Mutating a minibinder against importin subunit alpha

Target, importin subunit alpha from Mesangiospermae: MIWALTNIASGTSEHTKVVIDHGVVPIFVKLLASPSDDVREHVVWALGNVAGDFPKCHDLVLAQGALIPLLSQLNEHAKLSMLRNATWTLSNFCRGKPQPSFSQTKPALPDLQQLIHSNDEEVLTDACWALSYLSDGTNDKIQAVIEANVCPRLVELLK

Starting binder: NEEGEEYKKLFVAYALKFIARVLEKSRKGKYDPEEIKELAELLEKLLELLENPDEEGDDEEFEELLEEFIEKFEKFIR

Computed backbone of the complex, before any changes:
């Protein structure tokens, strides 16, 4: 784990690819259930870098089942640092071309609806980015976003 | 009416894109109110049409304003 985090912390796509090639993503997903707050935060951040830095990496993390454990980090007891890291990572799960399958990202909508009410500018910004990525596509995707009840808050933000 | 519903969905999608972009620029200190003023005015008009629906002319005006917003927004983000 320390070796993998060191390579991701260097921030280059070559180091991220080395981490992926060593099969550490499934290990990171399991570590989202760690009792250690520090381990979970590092792993959340690491998954965000994997999803954001390498083409099609959002497919890899989603295929390994990372979304539901990630969303569980967005609870009422989460520290602000975790909320920021998890929201940023979530936006990276939704980001990119080709877009991930909507069936894999749709479960994030209830949590995103709550996150757009955040008083923290970083959380709010990344939650709005995630929603914008989810609504960038077919009418079915946009309709699902609307059905998540985000529109009243969007009106507030536009004013 | 299915065509009107498609334009409302498109409005939501572009409103989200606009909000996310403005929040990012504001957080990074790159916010220039003059750059976004025209876009924000178009969104305000679009929102007024949605909140105060009328039977006549509003659907066409909404569609025209939304198309204008999309065109200008795409230039803004380039």
């Amino acid at each position: 784990m320390i070796w993998a985090l060191t390579n991701i912390a260097s921030g280059t796509s070559e180091h991220t690819k080395v981490v992926i090639d060593h099969g550490v993503v499934p290990i990171f997903v399991k570590l989202l259930a760690s009792p250690s707050d520090d381990v979970r935060e590092h792993v959340v951040w690491a998954l965000g870098n994997v999803a954001g830095d390498f083409p099609k990496c959002h497919d890899l993390v989603l295929a390994q089942g990372a979304l539901i454990p990630l969303l569980s980090q967005l609870n009422e007891h989460a520290k602000l640092s975790m909320l920021r890291n998890a929201t940023w990572t979530l936006s990276n799960f939704c980001r990119g071309k080709p877009q991930p399958s909507f069936s894999q990202t749709k479960p994030a909508l209830p949590d995103l609806q709550q996150l757009i009410h955040s008083n923290d500018e970083e959380v709010l910004t990344d939650a709005c980015w995630a929603l914008s990525y989810l609504s960038d596509g077919t009418n079915d995707k946009i309709q699902a976003v609307i059905e998540a009840n985000v529109c009243p808050r969007l009106v507030e933000l536009l004013k | 009416n299915e065509e009107g519903e498609e334009y409302k969905k498109l409005f939501v999608a572009y409103a989200l894109k606009f909000i996310a972009r403005v929040l990012e620029k504001s957080r990074k200190g790159k916010y220039d109110p003059e750059e976004i003023k025209e876009l924000a005015e178009l969104l305000e008009k679009l929102l007024e049409l949605l909140e105060n629906p009328d039977e006549e002319g509003d659907d066409e005006e909404f569609e025209e304003l939304l198309e204008e917003f999309i065109e200008k927004f795409e230039k803004f983000i380039r």

All structures and effects on binding were predicted computationally, and none was measured.

Step 1. The starting binder received I19Y and R27S, both in helix 1. I19 had rested against target C128, L154, L157 and L158, and R27 against target E121 and E122. Through these mutations, predicted affinity fell steeply. The binder could no longer be placed reliably on the target. Tyrosine may have been too bulky for the hydrophobic site around position 19, but its effect could not be separated from the loss of arginine. Neither mutation was kept.

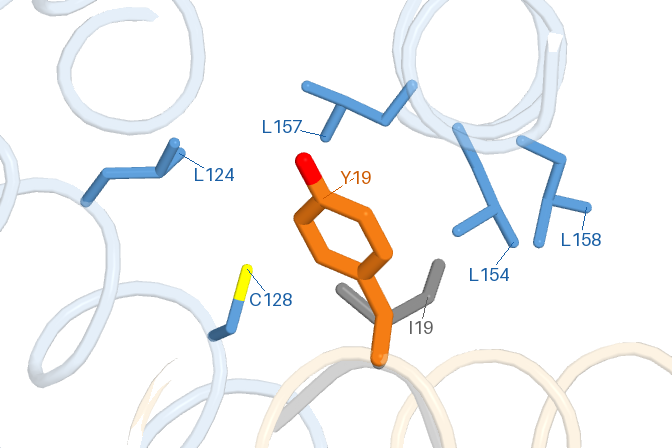
Binder mutation I19Y, with the old side chain in gray, the new one in orange, and target L124, C128, L154, L157 and L158 in blue. Here and below, any dashes link polar atoms that lie close in one sampled model; a bond that most other predictions lack is treated as absent in the text.

Step 2. A20I enlarged a helix 1 alanine that lay against target C128 and W129. With A20I, the design likely ranked far below the starting binder in predicted binding. No dependable bound arrangement emerged. The binder helix probably ran too close to the target here to accommodate isoleucine, and alanine stayed.

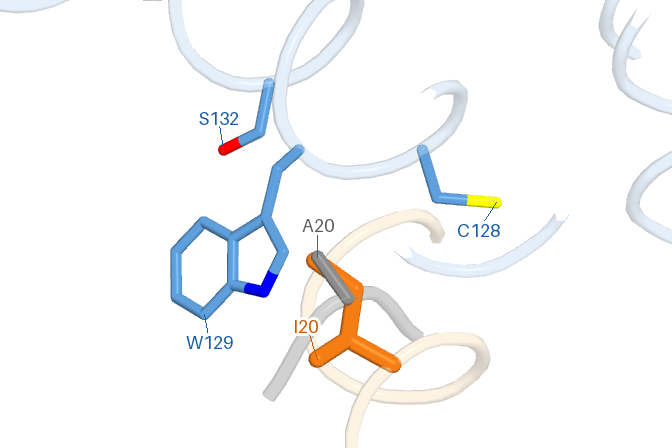
Binder mutation A20I beside target C128, W129 and S132.

Step 3. A40S added a hydroxyl to a helix 2 residue that had no consistent contact with the target. After A40S, computed affinity was higher. Serine made no lasting contact either, so the interface offered no explanation for the gain. The variant became the best design so far.

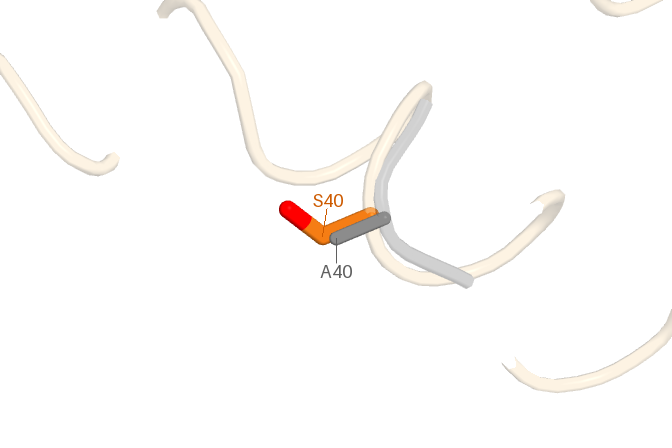
Binder mutation A40S, with no target residue near enough to be drawn.

Step 4. L16I in helix 1 was paired with E44L in helix 2. L16 had touched target L131, S132 and L154, while E44 had no regular partner on the target. Carrying both mutations, the modelled complex appeared more stable than the best design so far. I16 kept the same partners, L44 reached target L158 and K159, and binder R27 picked up contacts with target E121 and T125. L44 plausibly extended the hydrophobic interface, although neither mutation was tested alone. Both were carried forward.

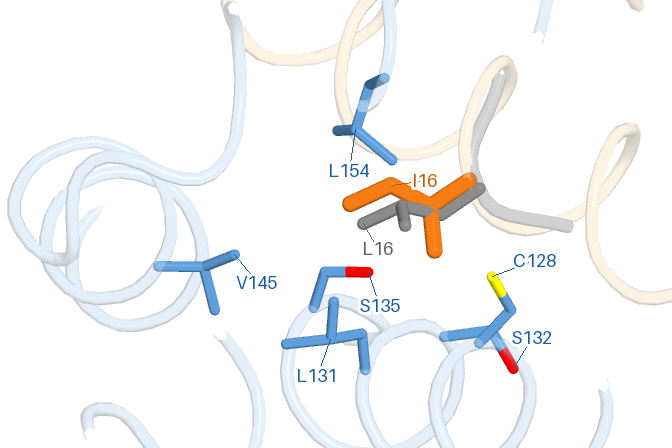
Binder mutation L16I among target C128, L131, S132, S135, V145 and L154.

Step 5. A20V put valine in place of the helix 1 alanine facing target C128 and W129. Put simply, A20V was predicted to make the binder stick less tightly. V20 still touched both residues, but binder I19 lost contact with target C128. The extra methyl groups may have propped the helix away from the surface, a milder form of the crowding suspected with isoleucine. The mutation was dropped.

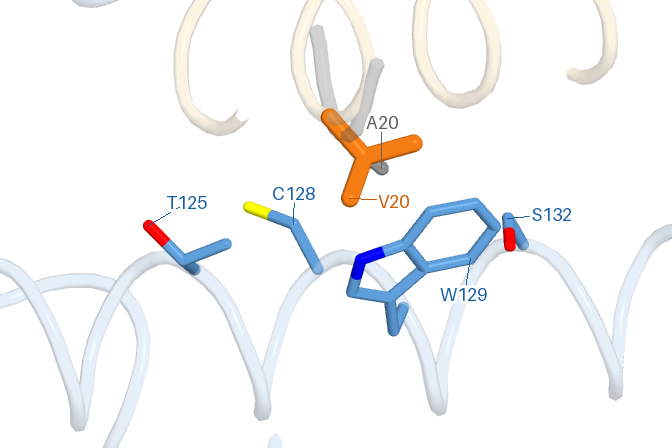
Binder mutation A20V with target T125, C128, W129 and S132.

Step 6. I16F introduced an aromatic ring in helix 1, where isoleucine nestled against target L131, S132 and L154. This change sent expected affinity sharply down. The prediction gave no trustworthy placement of the binder. A site that accepted both leucine and isoleucine probably lacked room for the larger, rigid ring. I16 was retained.

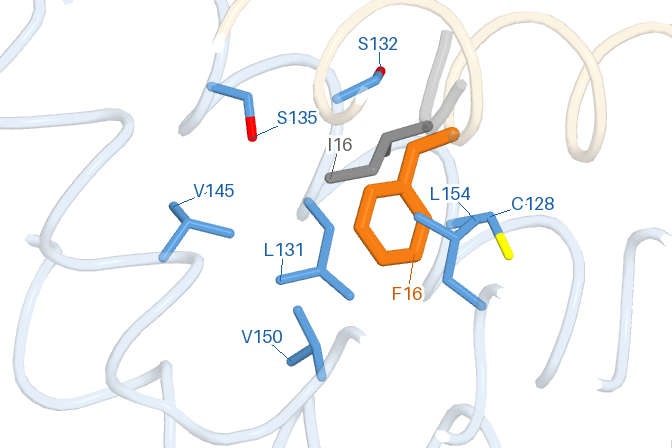
Binder mutation I16F among target C128, L131, S132, S135, V145, V150 and L154.

Step 7. E51Y replaced a helix 2 glutamate that formed a salt bridge with target K159. With E51Y, the binder was predicted to rank far below the best design so far. Y51 only grazed target C151. Binder L43 gained contact with target L158, but binder I19 and R21 lost target C128 and W129, respectively. Trading the charge pair for a bulky ring may have disturbed the seating of helix 1 as well. E51 stayed.

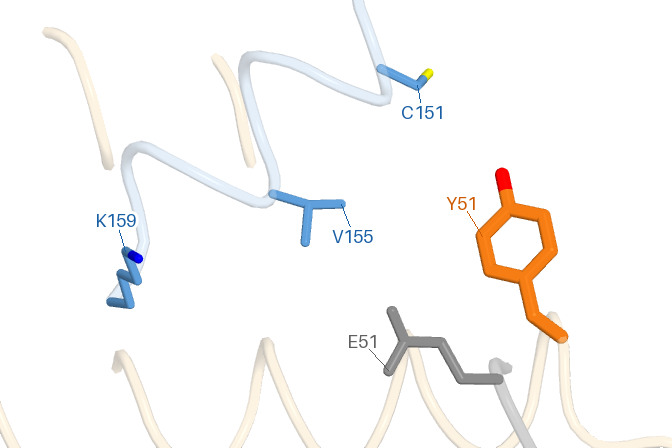
Binder mutation E51Y near target C151, V155 and K159.

Step 8. E6P placed proline early in helix 1, at a glutamate that by then only brushed target N139. After E6P, predicted affinity was much lower. P6 brushed the same residue, so the contacts did not account for the drop. Proline lacks a backbone amide hydrogen and may have distorted the start of the binding helix. The mutation was discarded.

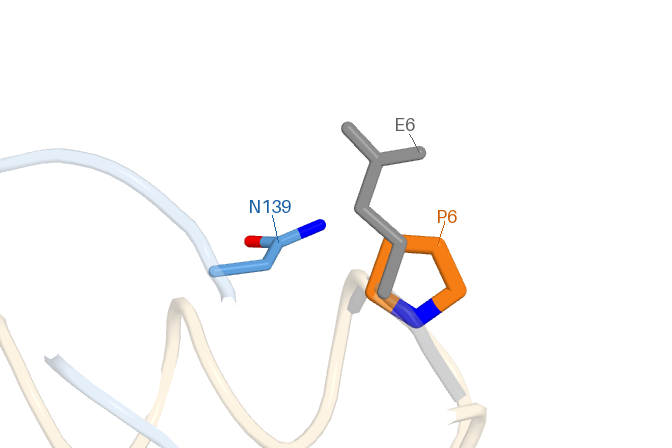
Binder mutation E6P next to target N139.

Step 9. R21K exchanged one positive side chain for another in helix 1, where arginine leaned on target W129. Carrying R21K, the computed complex appeared less stable than the best design so far. K21 still met the tryptophan. Arginine's flat guanidinium group may have suited the indole ring better than lysine's compact amine did. Lysine was not adopted.

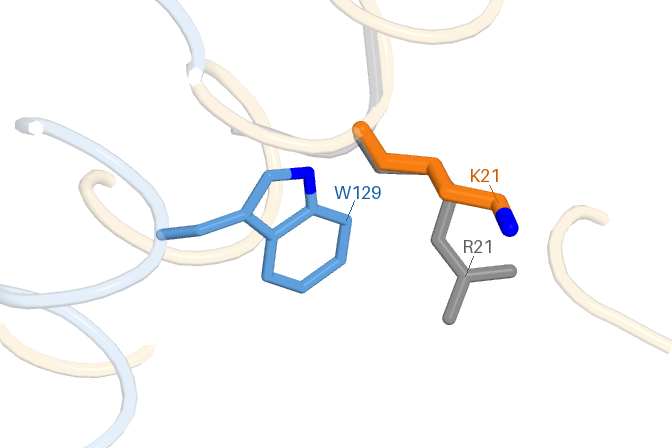
Binder mutation R21K beside target W129.

Step 10. A15L lengthened a helix 1 residue that scarcely reached target L158. In short, A15L made the binder hold the target more tightly in the prediction. L15 settled against target L154 and L158. Target L158 also gained binder L43 as a partner while losing binder I19. Leucine probably filled hydrophobic space that alanine had left open, and this variant became the best design so far.

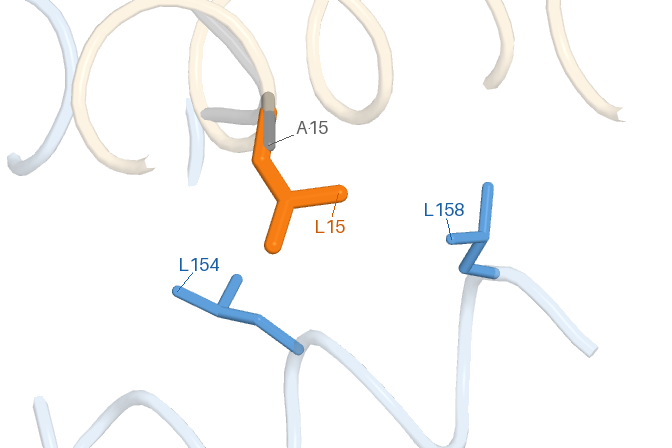
Binder mutation A15L with target L154 and L158.

Step 11. A20K put a long, charged side chain at the helix 1 position against target C128 and W129. With the binder modified in this way, modelled affinity fell a long way. The binder shifted on the target, and K20 touched target S132 and formed a salt bridge with target D136. Binder V12 gained target I142, and binder L15 traded target L158 for C151 and V155. Binder K9 and I16 lost target N139 and L131, respectively. Lysine apparently could not fit where alanine had, and the new charge pair did not compensate. A20 was kept.

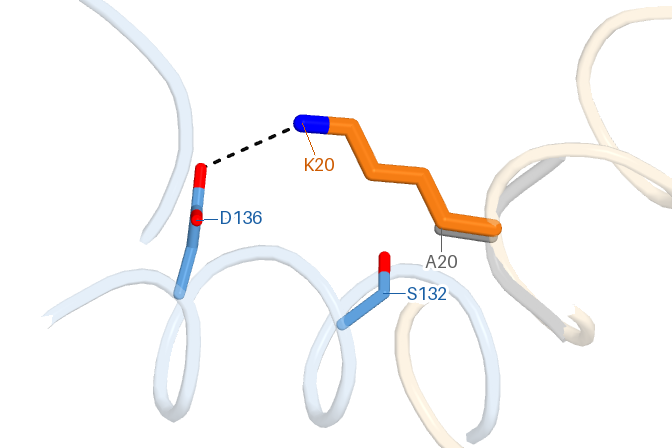
Binder mutation A20K with target S132 and D136, the old binder overlaid on the new pose.

Step 12. E24S shortened a helix 1 glutamate that lay against target W129 and hydrogen-bonded to it. With E24S, the binder likely ranked alongside the best design so far in predicted binding. S24 kept the contact without the hydrogen bond, which suggested that the bond contributed little, perhaps because water could replace it. The mutation was not carried forward.

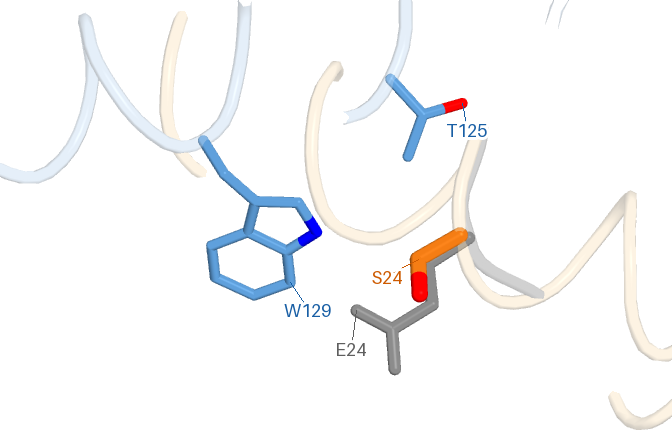
Binder mutation E24S near target T125 and W129.

Step 13. L23E brought a negative charge to a helix 1 position where leucine covered target L124, T125 and C128. After L23E, expected affinity was lower. E23 still reached target L124 and T125 but no longer C128. A carboxylate was probably a poor match for this largely nonpolar patch, being costly to remove from water. Leucine remained.

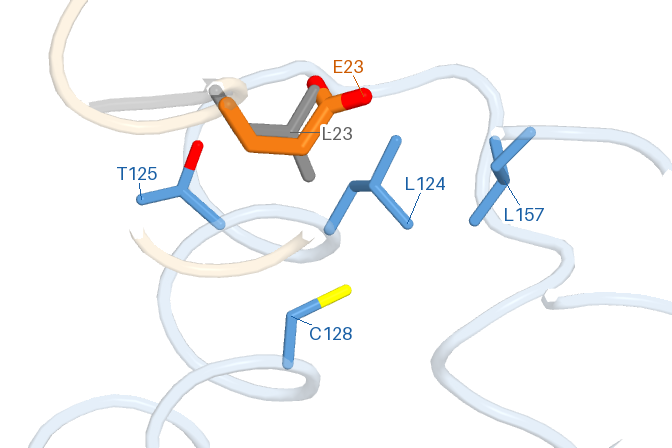
Binder mutation L23E among target L124, T125, C128 and L157.

Step 14. R21H substituted histidine for the helix 1 arginine resting on target W129. Carrying R21H, the predicted complex appeared more stable than the best design so far. H21 stayed against the tryptophan, while binder R27 left target E121 and formed salt bridges with target E122 and D126. A compact, flat ring may have fitted the indole better than arginine or lysine, and the new salt bridges may also have helped. R21H joined the best design so far.

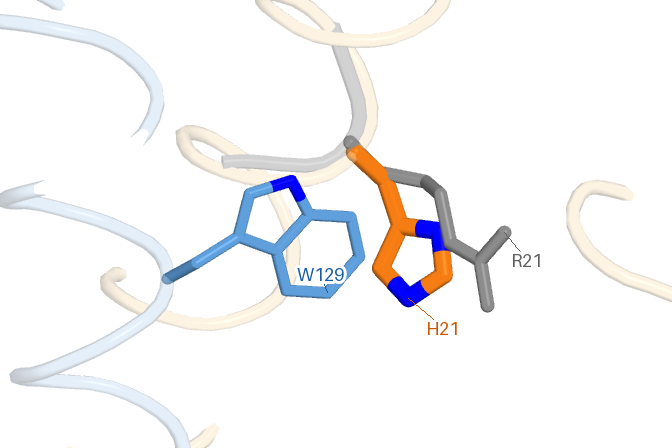
Binder mutation R21H beside target W129.

Step 15. K9L removed the charge from a helix 1 residue lying along target N139, I142 and Q143. Put simply, K9L left the binder predicted to stick about as tightly as before. L9 kept target N139 and I142 but lost Q143. Lysine had probably contributed mainly through its hydrocarbon stem, which leucine could mimic. K9 was retained.

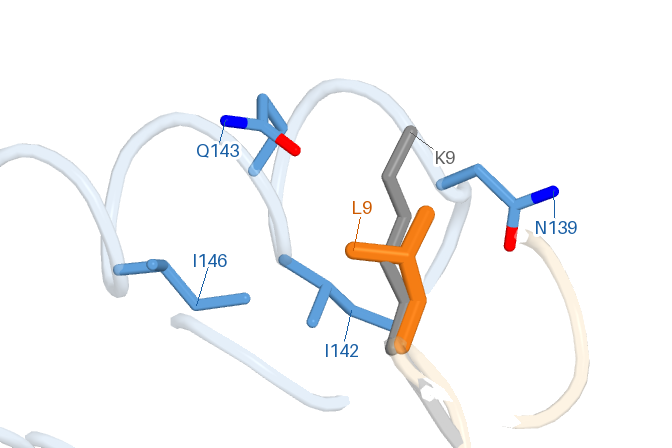
Binder mutation K9L with target N139, I142, Q143 and I146.

Step 16. E34A trimmed a helix 2 glutamate that had no persistent contact with the target. Through this mutation, computed affinity held roughly steady. A34 did not engage the target either, consistent with a position outside the interface. The mutation was not kept.

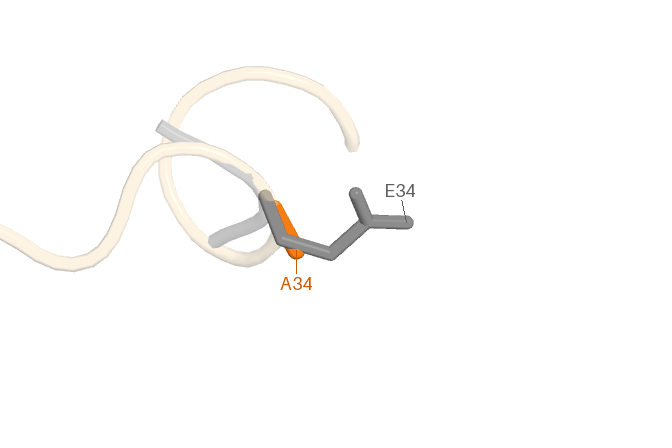
Binder mutation E34A, with no target residue close enough to be shown.

The best design overall came from step 14 and carried A15L, L16I, R21H, A40S and E44L. It was predicted to bind far better than the starting design, and its interface was modelled with confidence.

Final binder: NEEGEEYKKLFVAYLIKFIAHVLEKSRKGKYDPEEIKELSELLLKLLELLENPDEEGDDEEFEELLEEFIEKFEKFIR

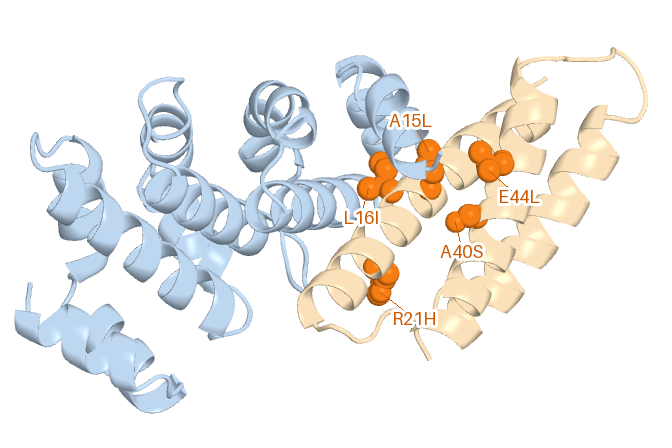
The whole final complex, with the target in pale blue, the binder in pale orange and the side chains that differ from the start as orange spheres.

The predictions favored a binder whose helix 1 laid aliphatic side chains along the target's helices. Binder V12, L15, I16, I19 and L23 covered a surface that included target L124, C128, L131, I146, C151, L154, L157 and L158. Binder F18, with L43, L44 and L47 from helix 2, extended this patch around target V155 and L158. Size had to match each site: position 15 benefited from leucine, position 16 accepted leucine or isoleucine, and position 20 did better with alanine than with any larger residue tried.

Around that core, the favored design set histidine at binder position 21 against target W129. It also paired positive side chains with acidic ones, binder K17 with target D136 and binder R27 with target E122 and D126, although neither was mutated alone. Binder positions 9, 24 and 34 tolerated the substitutions tried, and serine was preferred at position 40 for no evident reason. The predictions argued against phenylalanine at binder position 16, lysine at 21, glutamate at 23, proline at 6, tyrosine in place of E51, and the combination of I19Y with R27S.